# Editing a minibinder against the ribonuclease VapC

Target, ribonuclease VapC from an Acidimicrobiia bacterium: MILADTSAWMEYDRGTDSPAHRKLVELIAEGGQNVAVTEPVLMEVLGGANDDQNHQRLYNLLTSLSWLAMNPAADFEGAARINRVCRTSGVAAPGYIVCMIANIAMRTESEILTADQDFHRVAELFPLKFAAMP

Starting design, a 68-residue minibinder: MPDDLFDNPRSPELMRALGDLFKRAERRHAGADPDEQRRVVRQFFLAMGDIFRGRDPERAFRRIERLA

This is the structural model for those sequences.
Amino acid sequence: MILADTSAWMEYDRGTDSPAHRKLVELIAEGGQNVAVTEPVLMEVLGGANDDQNHQRLYNLLTSLSWLAMNPAADFEGAARINRVCRTSGVAAPGYIVCMIANIAMRTESEILTADQDFHRVAELFPLKFAAMP
Amino acid sequence: MPDDLFDNPRSPELMRALGDLFKRAERRHAGADPDEQRRVVRQFFLAMGDIFRGRDPERAFRRIERLA
């Protein structure tokens, strides 16, 4: 399963022709069965968007994909551990949403699809895997 | 706060509201020490868990609003 983060969806929405945008186009063209959404991603996508019509289009698309359900209490504890370990090991600590998404990906044995380098900082210290991009 | 807001915990209205409130909470506490920031985020996600499970979701949402 591939878990696409908020930055990947922003690349897709903007049509940037970046590797993340092209990978999402491929996954959706293949039926969308191998790409997933989780609540933190949906929260950020909808909370950050400035266009109500675009919100509805993204909402309809994201909710049509596979779903990796968040466990808010347990996934917070995992995210807090990732944040603390990064901070105390001299790695610039990613925000809690990045740590939350990374925790969900690892516990679900999913690969991250992202345009955000913060996930690569988590991968220096944790077994986070990345989707192949074209 | 309408009661129907919490009928679908993945609705676009609720997810937008939670996303906006999380950003505000992060900005409000950006100058706090790491332990205080952790406590704020913990309280946010615990309250969000109560909303998702229908455990007094109006009160849980007000807890989130107070963090922001």

The site is mostly helical. Binder helix 1 and the loop before it lie along the target's E39, L42, M43, L46, G47, D52, H55 and Y59. Binder helix 2 covers the target's M70, P72, A73, F76, Y96 and M100, and both helices reach target M43.

Nothing here is measured in a lab: the structures are predicted, and each effect is judged from the computed interface. Every mutant is made from, and compared with, the best design so far, called the working design. Edits always name binder positions.

## 1. R16H, K23E and F45I

In the starting design, R16 forms a salt bridge with target D52, hydrogen-bonds to target H55 and lies against target L46. K23 grazes the target's G47 and G48, while F45 rests on its M70, F76 and M100.

The combination is predicted to be severely damaging. The mutant has no reliable placement on the target. Losing the salt bridge or the aromatic ring could be responsible, but the three edits cannot be separated.

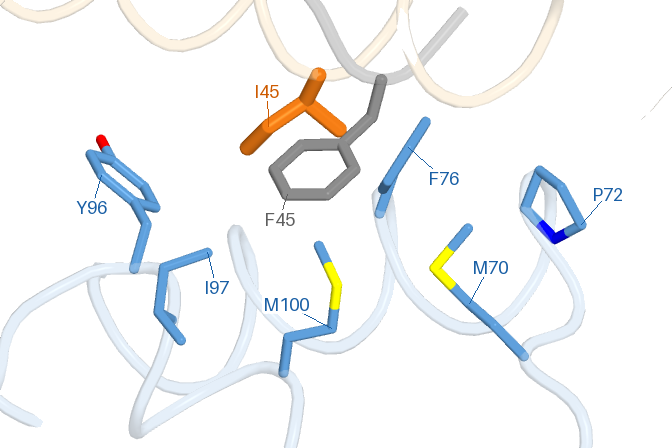
F45I among target M70, F76 and M100, with the old side chain in gray, the new one in orange and target residues in blue. Dashes in these pictures mark polar contacts in a single prediction; the text follows the consensus of the predictions, so the two can differ.

## 2. F45L

F45, the ring against target M70, F76 and M100, now changes alone to leucine.

This is expected to reduce affinity sharply, and again no dependable complex emerges. Leucine is hydrophobic too, so the patch probably needs the size or flat face of phenylalanine.

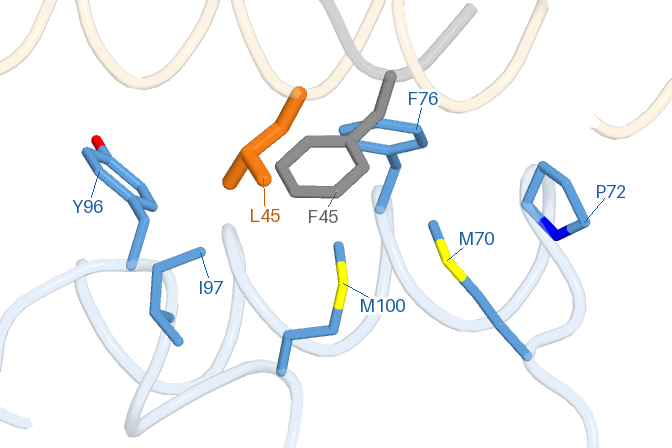
F45L beside target M70, F76 and M100.

## 3. S11D, F45M and R53E

S11 brushes target Y59, F45 occupies the same hydrophobic patch, and R53 has no lasting contact with the target.

Together the edits are predicted to be very damaging. D11 and E53 stay peripheral, while M45 touches target I97 and M100 but leaves M70 and F76. That fits a need for the ring, although the two added negative charges may contribute.

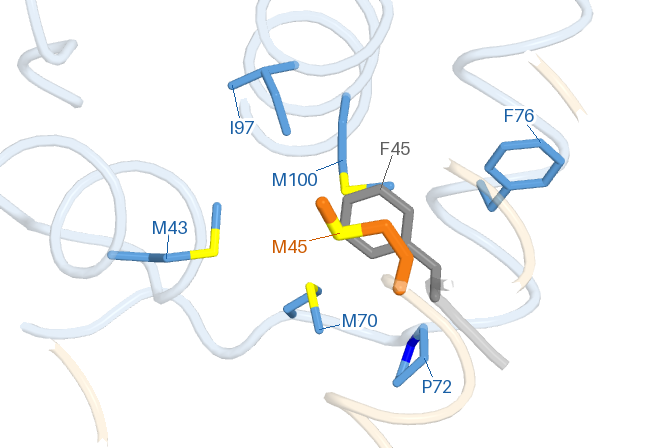
F45M with target M70, F76, I97 and M100.

## 4. V41A

V41, on helix 2, sits against the target's aromatic F76 and Y96.

Alanine is predicted to be advantageous, and the mutant becomes the working design. A41 keeps both partners, and binder F44 gains contact with target M43. The smaller side chain may let the helix settle differently in this background.

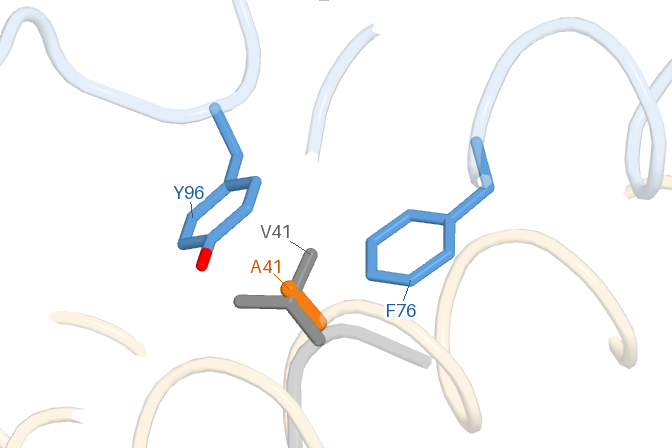
V41A facing target F76 and Y96.

## 5. L18Y

L18, on helix 1, leans on target M43.

A large reduction in affinity is expected with tyrosine. The mutant cannot be placed with confidence, so there are no contacts to explain the result.

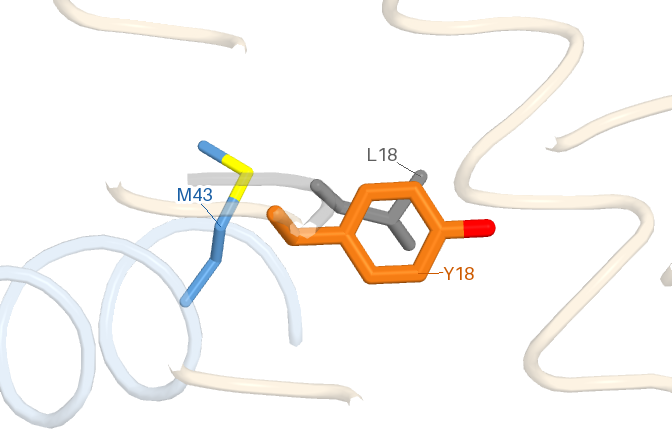
L18Y next to target M43.

## 6. R53W

In the working design, R53 only skims target N71 and P72.

The edit is predicted to be strongly damaging. W53 lies on target P72 and binder R38 gains a salt bridge with target E77, but binder A41 loses target F76. The bulky ring may lever helix 2 out of its preferred position.

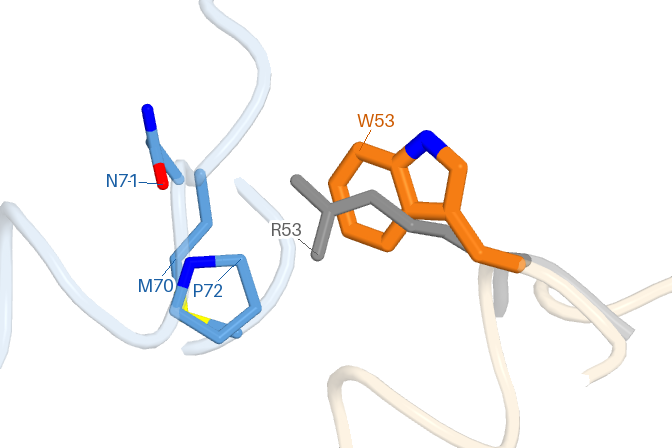
R53W near target N71 and P72.

## 7. L18V, D20E and F44A

L18 and F44 both touch target M43, and D20 is just within reach of target G47.

This set is expected to reduce affinity greatly. E20 remains marginal, V18 hardly reaches target M43, and A44 has no stable contact. Binder M15 also loses target E39 and M43. Despite new contacts elsewhere, stripping the hydrophobic cover from that methionine is a plausible cause, though no edit is isolated.

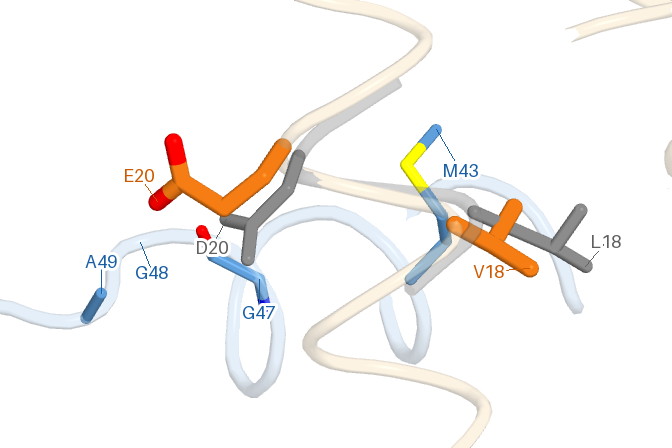
L18V and D20E by target M43 and G47.

## 8. R53K

R53, at the fringe by target N71 and P72, becomes another long, positive residue.

Lysine is predicted to be tolerated, with no clear gain, so the working design keeps arginine. K53 makes no persistent contact, suggesting that this position need not touch the target.

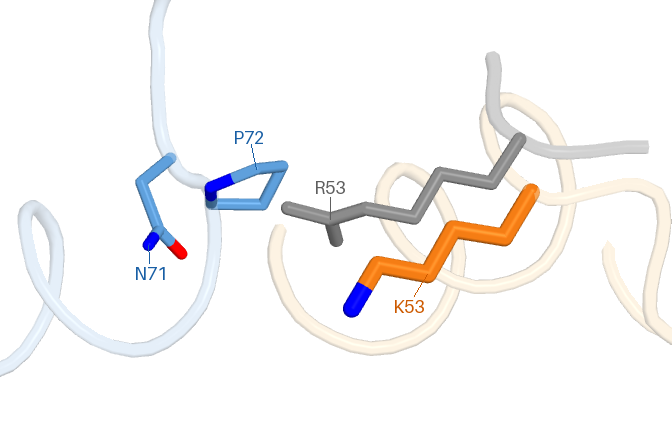
R53K near target N71 and P72.

## 9. R38E

R38 lies across target F76, A80 and Y96, in the neighborhood of target R84 and R87.

Reversing its charge is expected to enhance affinity, and the edit joins V41A in the working design. E38 retains the packing and adds a salt bridge with target R84. Some hydrophobic contacts shift elsewhere, but the likeliest benefit is a negative charge replacing a positive one beside the target's arginines.

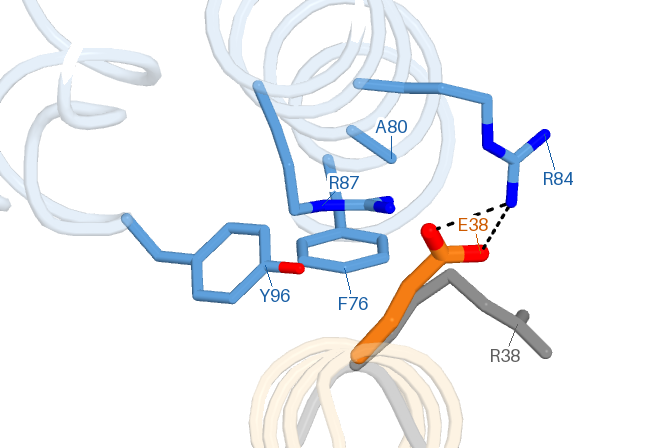
R38E with target F76, A80, R84, R87 and Y96.

## 10. M15F

M15 nestles against target E39, L42 and M43.

Phenylalanine is predicted to be tolerated and is not carried forward. F15 keeps the same partners. Binder F22, F44 and F45 gain target M43, while binder R10 loses its salt bridge with target E39 and packing on target P72 thins. These changes may roughly cancel.

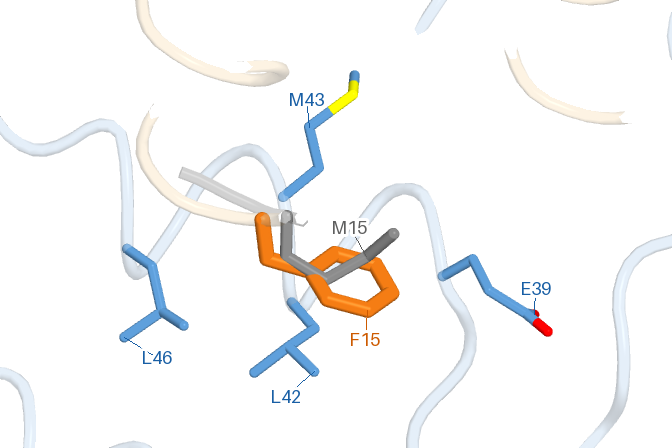
M15F against target E39, L42 and M43.

## 11. L18Y, D20Q and A47S

L18 contacts target M43, D20 grazes target G47, and A47 has no regular partner on the target.

The trio is predicted to be advantageous, and all three enter the working design. Y18 lies on target M43, Q20 settles against target G47, and S47 stays off the interface. Binder F22 regains target M43, and a hydrogen bond to target H55 now comes from the backbone at binder P12 instead of from R16.

Neutral glutamine may suit the exposed backbone at that glycine better than aspartate does, but no single edit can be credited. L18Y alone was predicted to be very damaging in mutant 5, before R38E, so its effect seems to depend on the surrounding sequence.

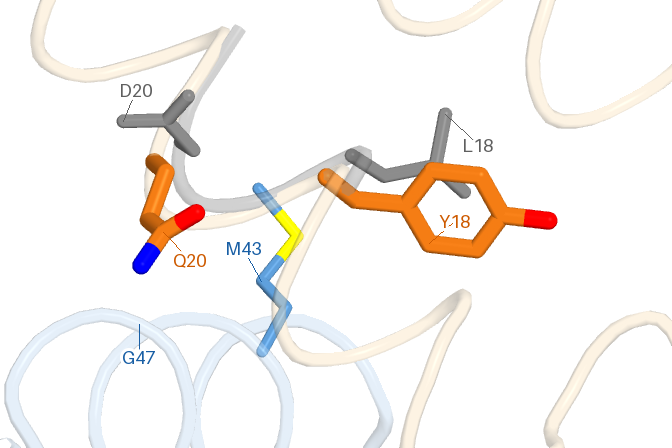
D20Q and L18Y beside target G47 and M43.

## 12. M15K, F22M and E38L

M15 touches target E39, L42 and M43, and F22 touches target M43 and I97. E38 lies on target F76, A80 and Y96 and pairs with target R84.

Affinity is expected to be much reduced, and no trustworthy pose is found. The mutant puts a charge at a largely hydrophobic spot, removes a ring and gives up a salt bridge, any of which could matter.

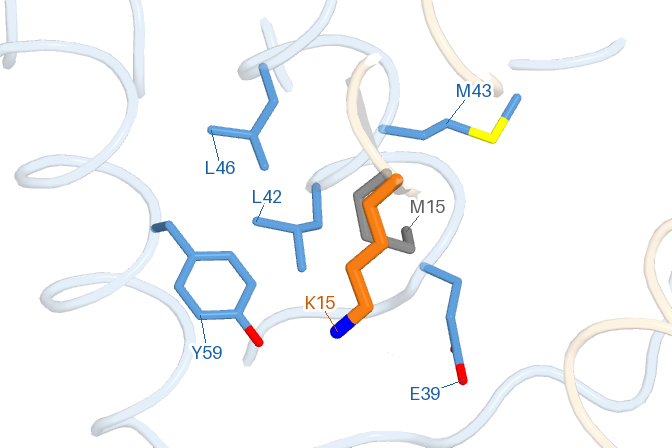
M15K near target E39, L42 and M43, with the mutant laid onto the earlier design's pose.

## 13. A41F

A41 faces target F76 and Y96.

The much larger phenylalanine is predicted to be tolerated, and alanine stays. F41 touches the same rings, while binder E38 loses target Y96. There appears to be room for bulk here but no reward for it.

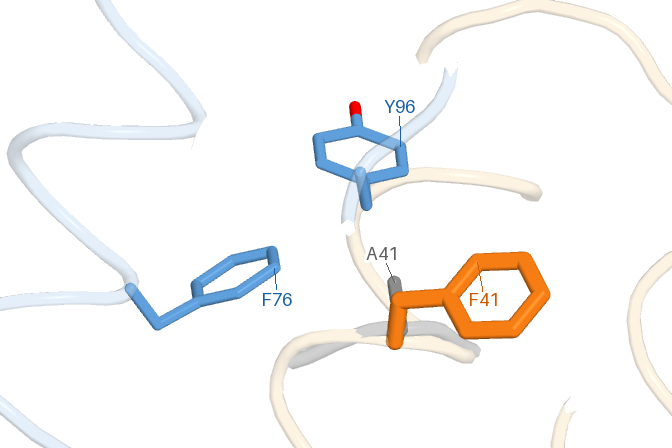
A41F facing target F76 and Y96.

## 14. G49L

G49, on helix 2, makes only glancing contact with target P72.

Leucine is predicted to be highly damaging. L49 reaches target E39, M70 and P72, but binder R10 and M15 both lose target E39, salt bridge included. The new side chain probably crowds that glutamate away from its partners.

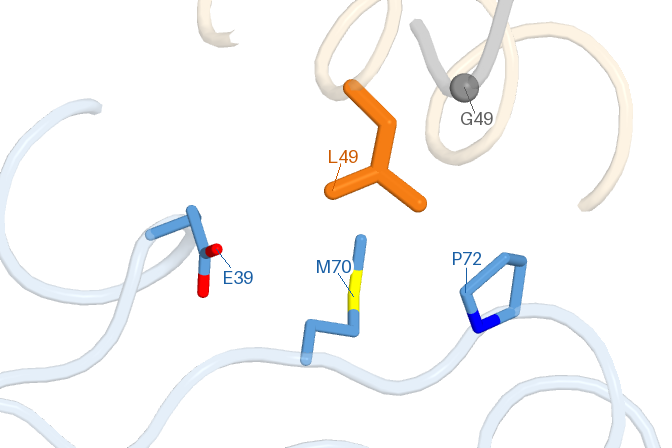
G49L among target E39, M70 and P72.

## 15. P12A, E13A and R42I

P12 rests on target Y59 and makes a backbone hydrogen bond to target H55, which E13 just brushes. R42 lies on target F76 and forms a salt bridge with target E77, though it is also near the like-charged target R84.

These edits are expected to reduce affinity substantially. A12 and I42 keep the packing but lose the polar links, and A13 makes no lasting contact. The binder's N-terminus moves onto target Y59 and W67, while binder R10 loses target E39 and Y59. Either the rearranged loop or the missing bridge to E77 could account for the result.

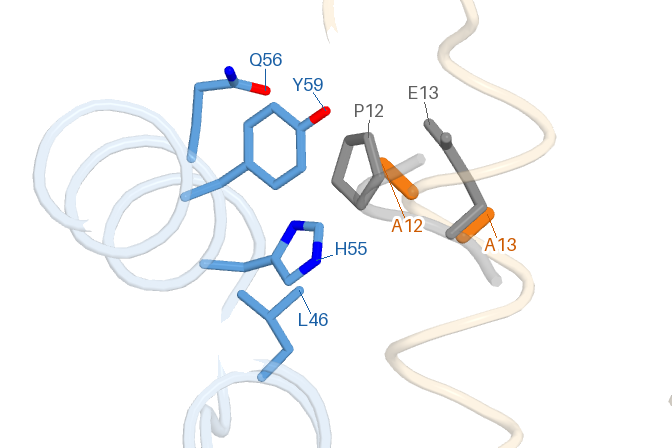
P12A and E13A near target H55 and Y59.

## 16. M15Q

M15, against target E39, L42 and M43, changes alone to a polar residue of similar length.

The edit is predicted to be severely damaging. Q15 keeps only target E39, and the binder shifts, losing its hydrogen bonds to target A49, H55 and Y59. Since phenylalanine is tolerated here, hydrophobic character probably matters more than exact shape.

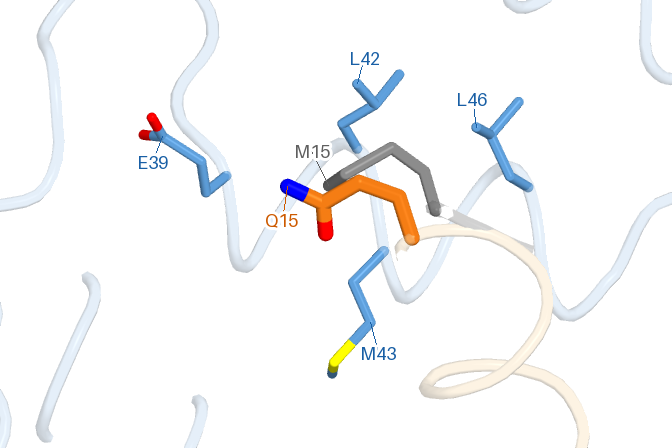
M15Q by target E39, L42 and M43.

## 17. A41V

A41, still facing target F76 and Y96, returns to the original valine.

The reversal is predicted to be tolerated, leaving the working design unchanged. V41 touches both rings. The earlier advantage of alanine apparently depends on the background, and the contacts do not show why.

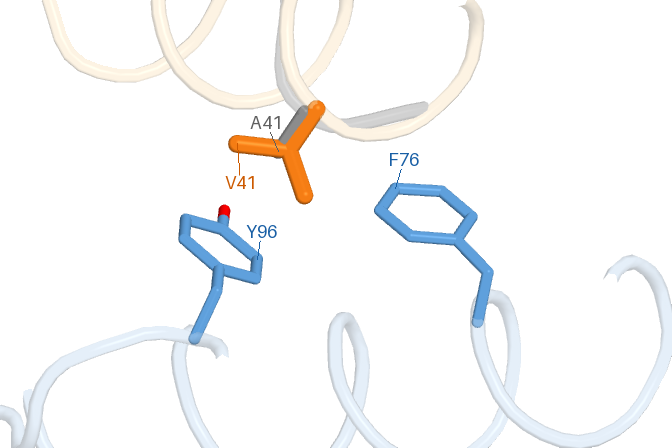
A41V facing target F76 and Y96.

## The final design and what the target wants

Mutant 11 is the best overall. It carries L18Y, D20Q, R38E, V41A and A47S, has a confidently modelled interface, and is expected to have much higher affinity than the start.

Final design: MPDDLFDNPRSPELMRAYGQLFKRAERRHAGADPDEQERVARQFFLSMGDIFRGRDPERAFRRIERLA

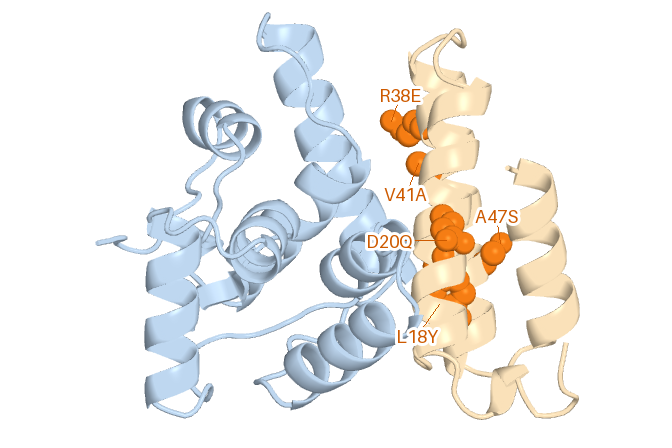
The final complex, with the target in pale blue, the binder in pale orange and side chains that differ from the start as orange spheres.

The predictions favor a hydrophobic center: phenylalanine at binder position 45 against target M70, F76 and M100, and methionine or phenylalanine at 15 against target L42 and M43. Binder Y18, F22 and M48 complete the cover over target M43. Position 41 accepts small or large nonpolar side chains in the later designs.

At the rim, they favor glutamate at binder position 38, opposite target R84. The best model also pairs binder R10, R16 and R42 with target E39, D52 and E77, and retains binder P12 on target Y59, though none of these is tested alone.

The changes to avoid, by these predictions, are a non-aromatic residue at binder position 45, a polar one at 15, and added bulk at 49 or 53, where new contacts come at the expense of existing ones.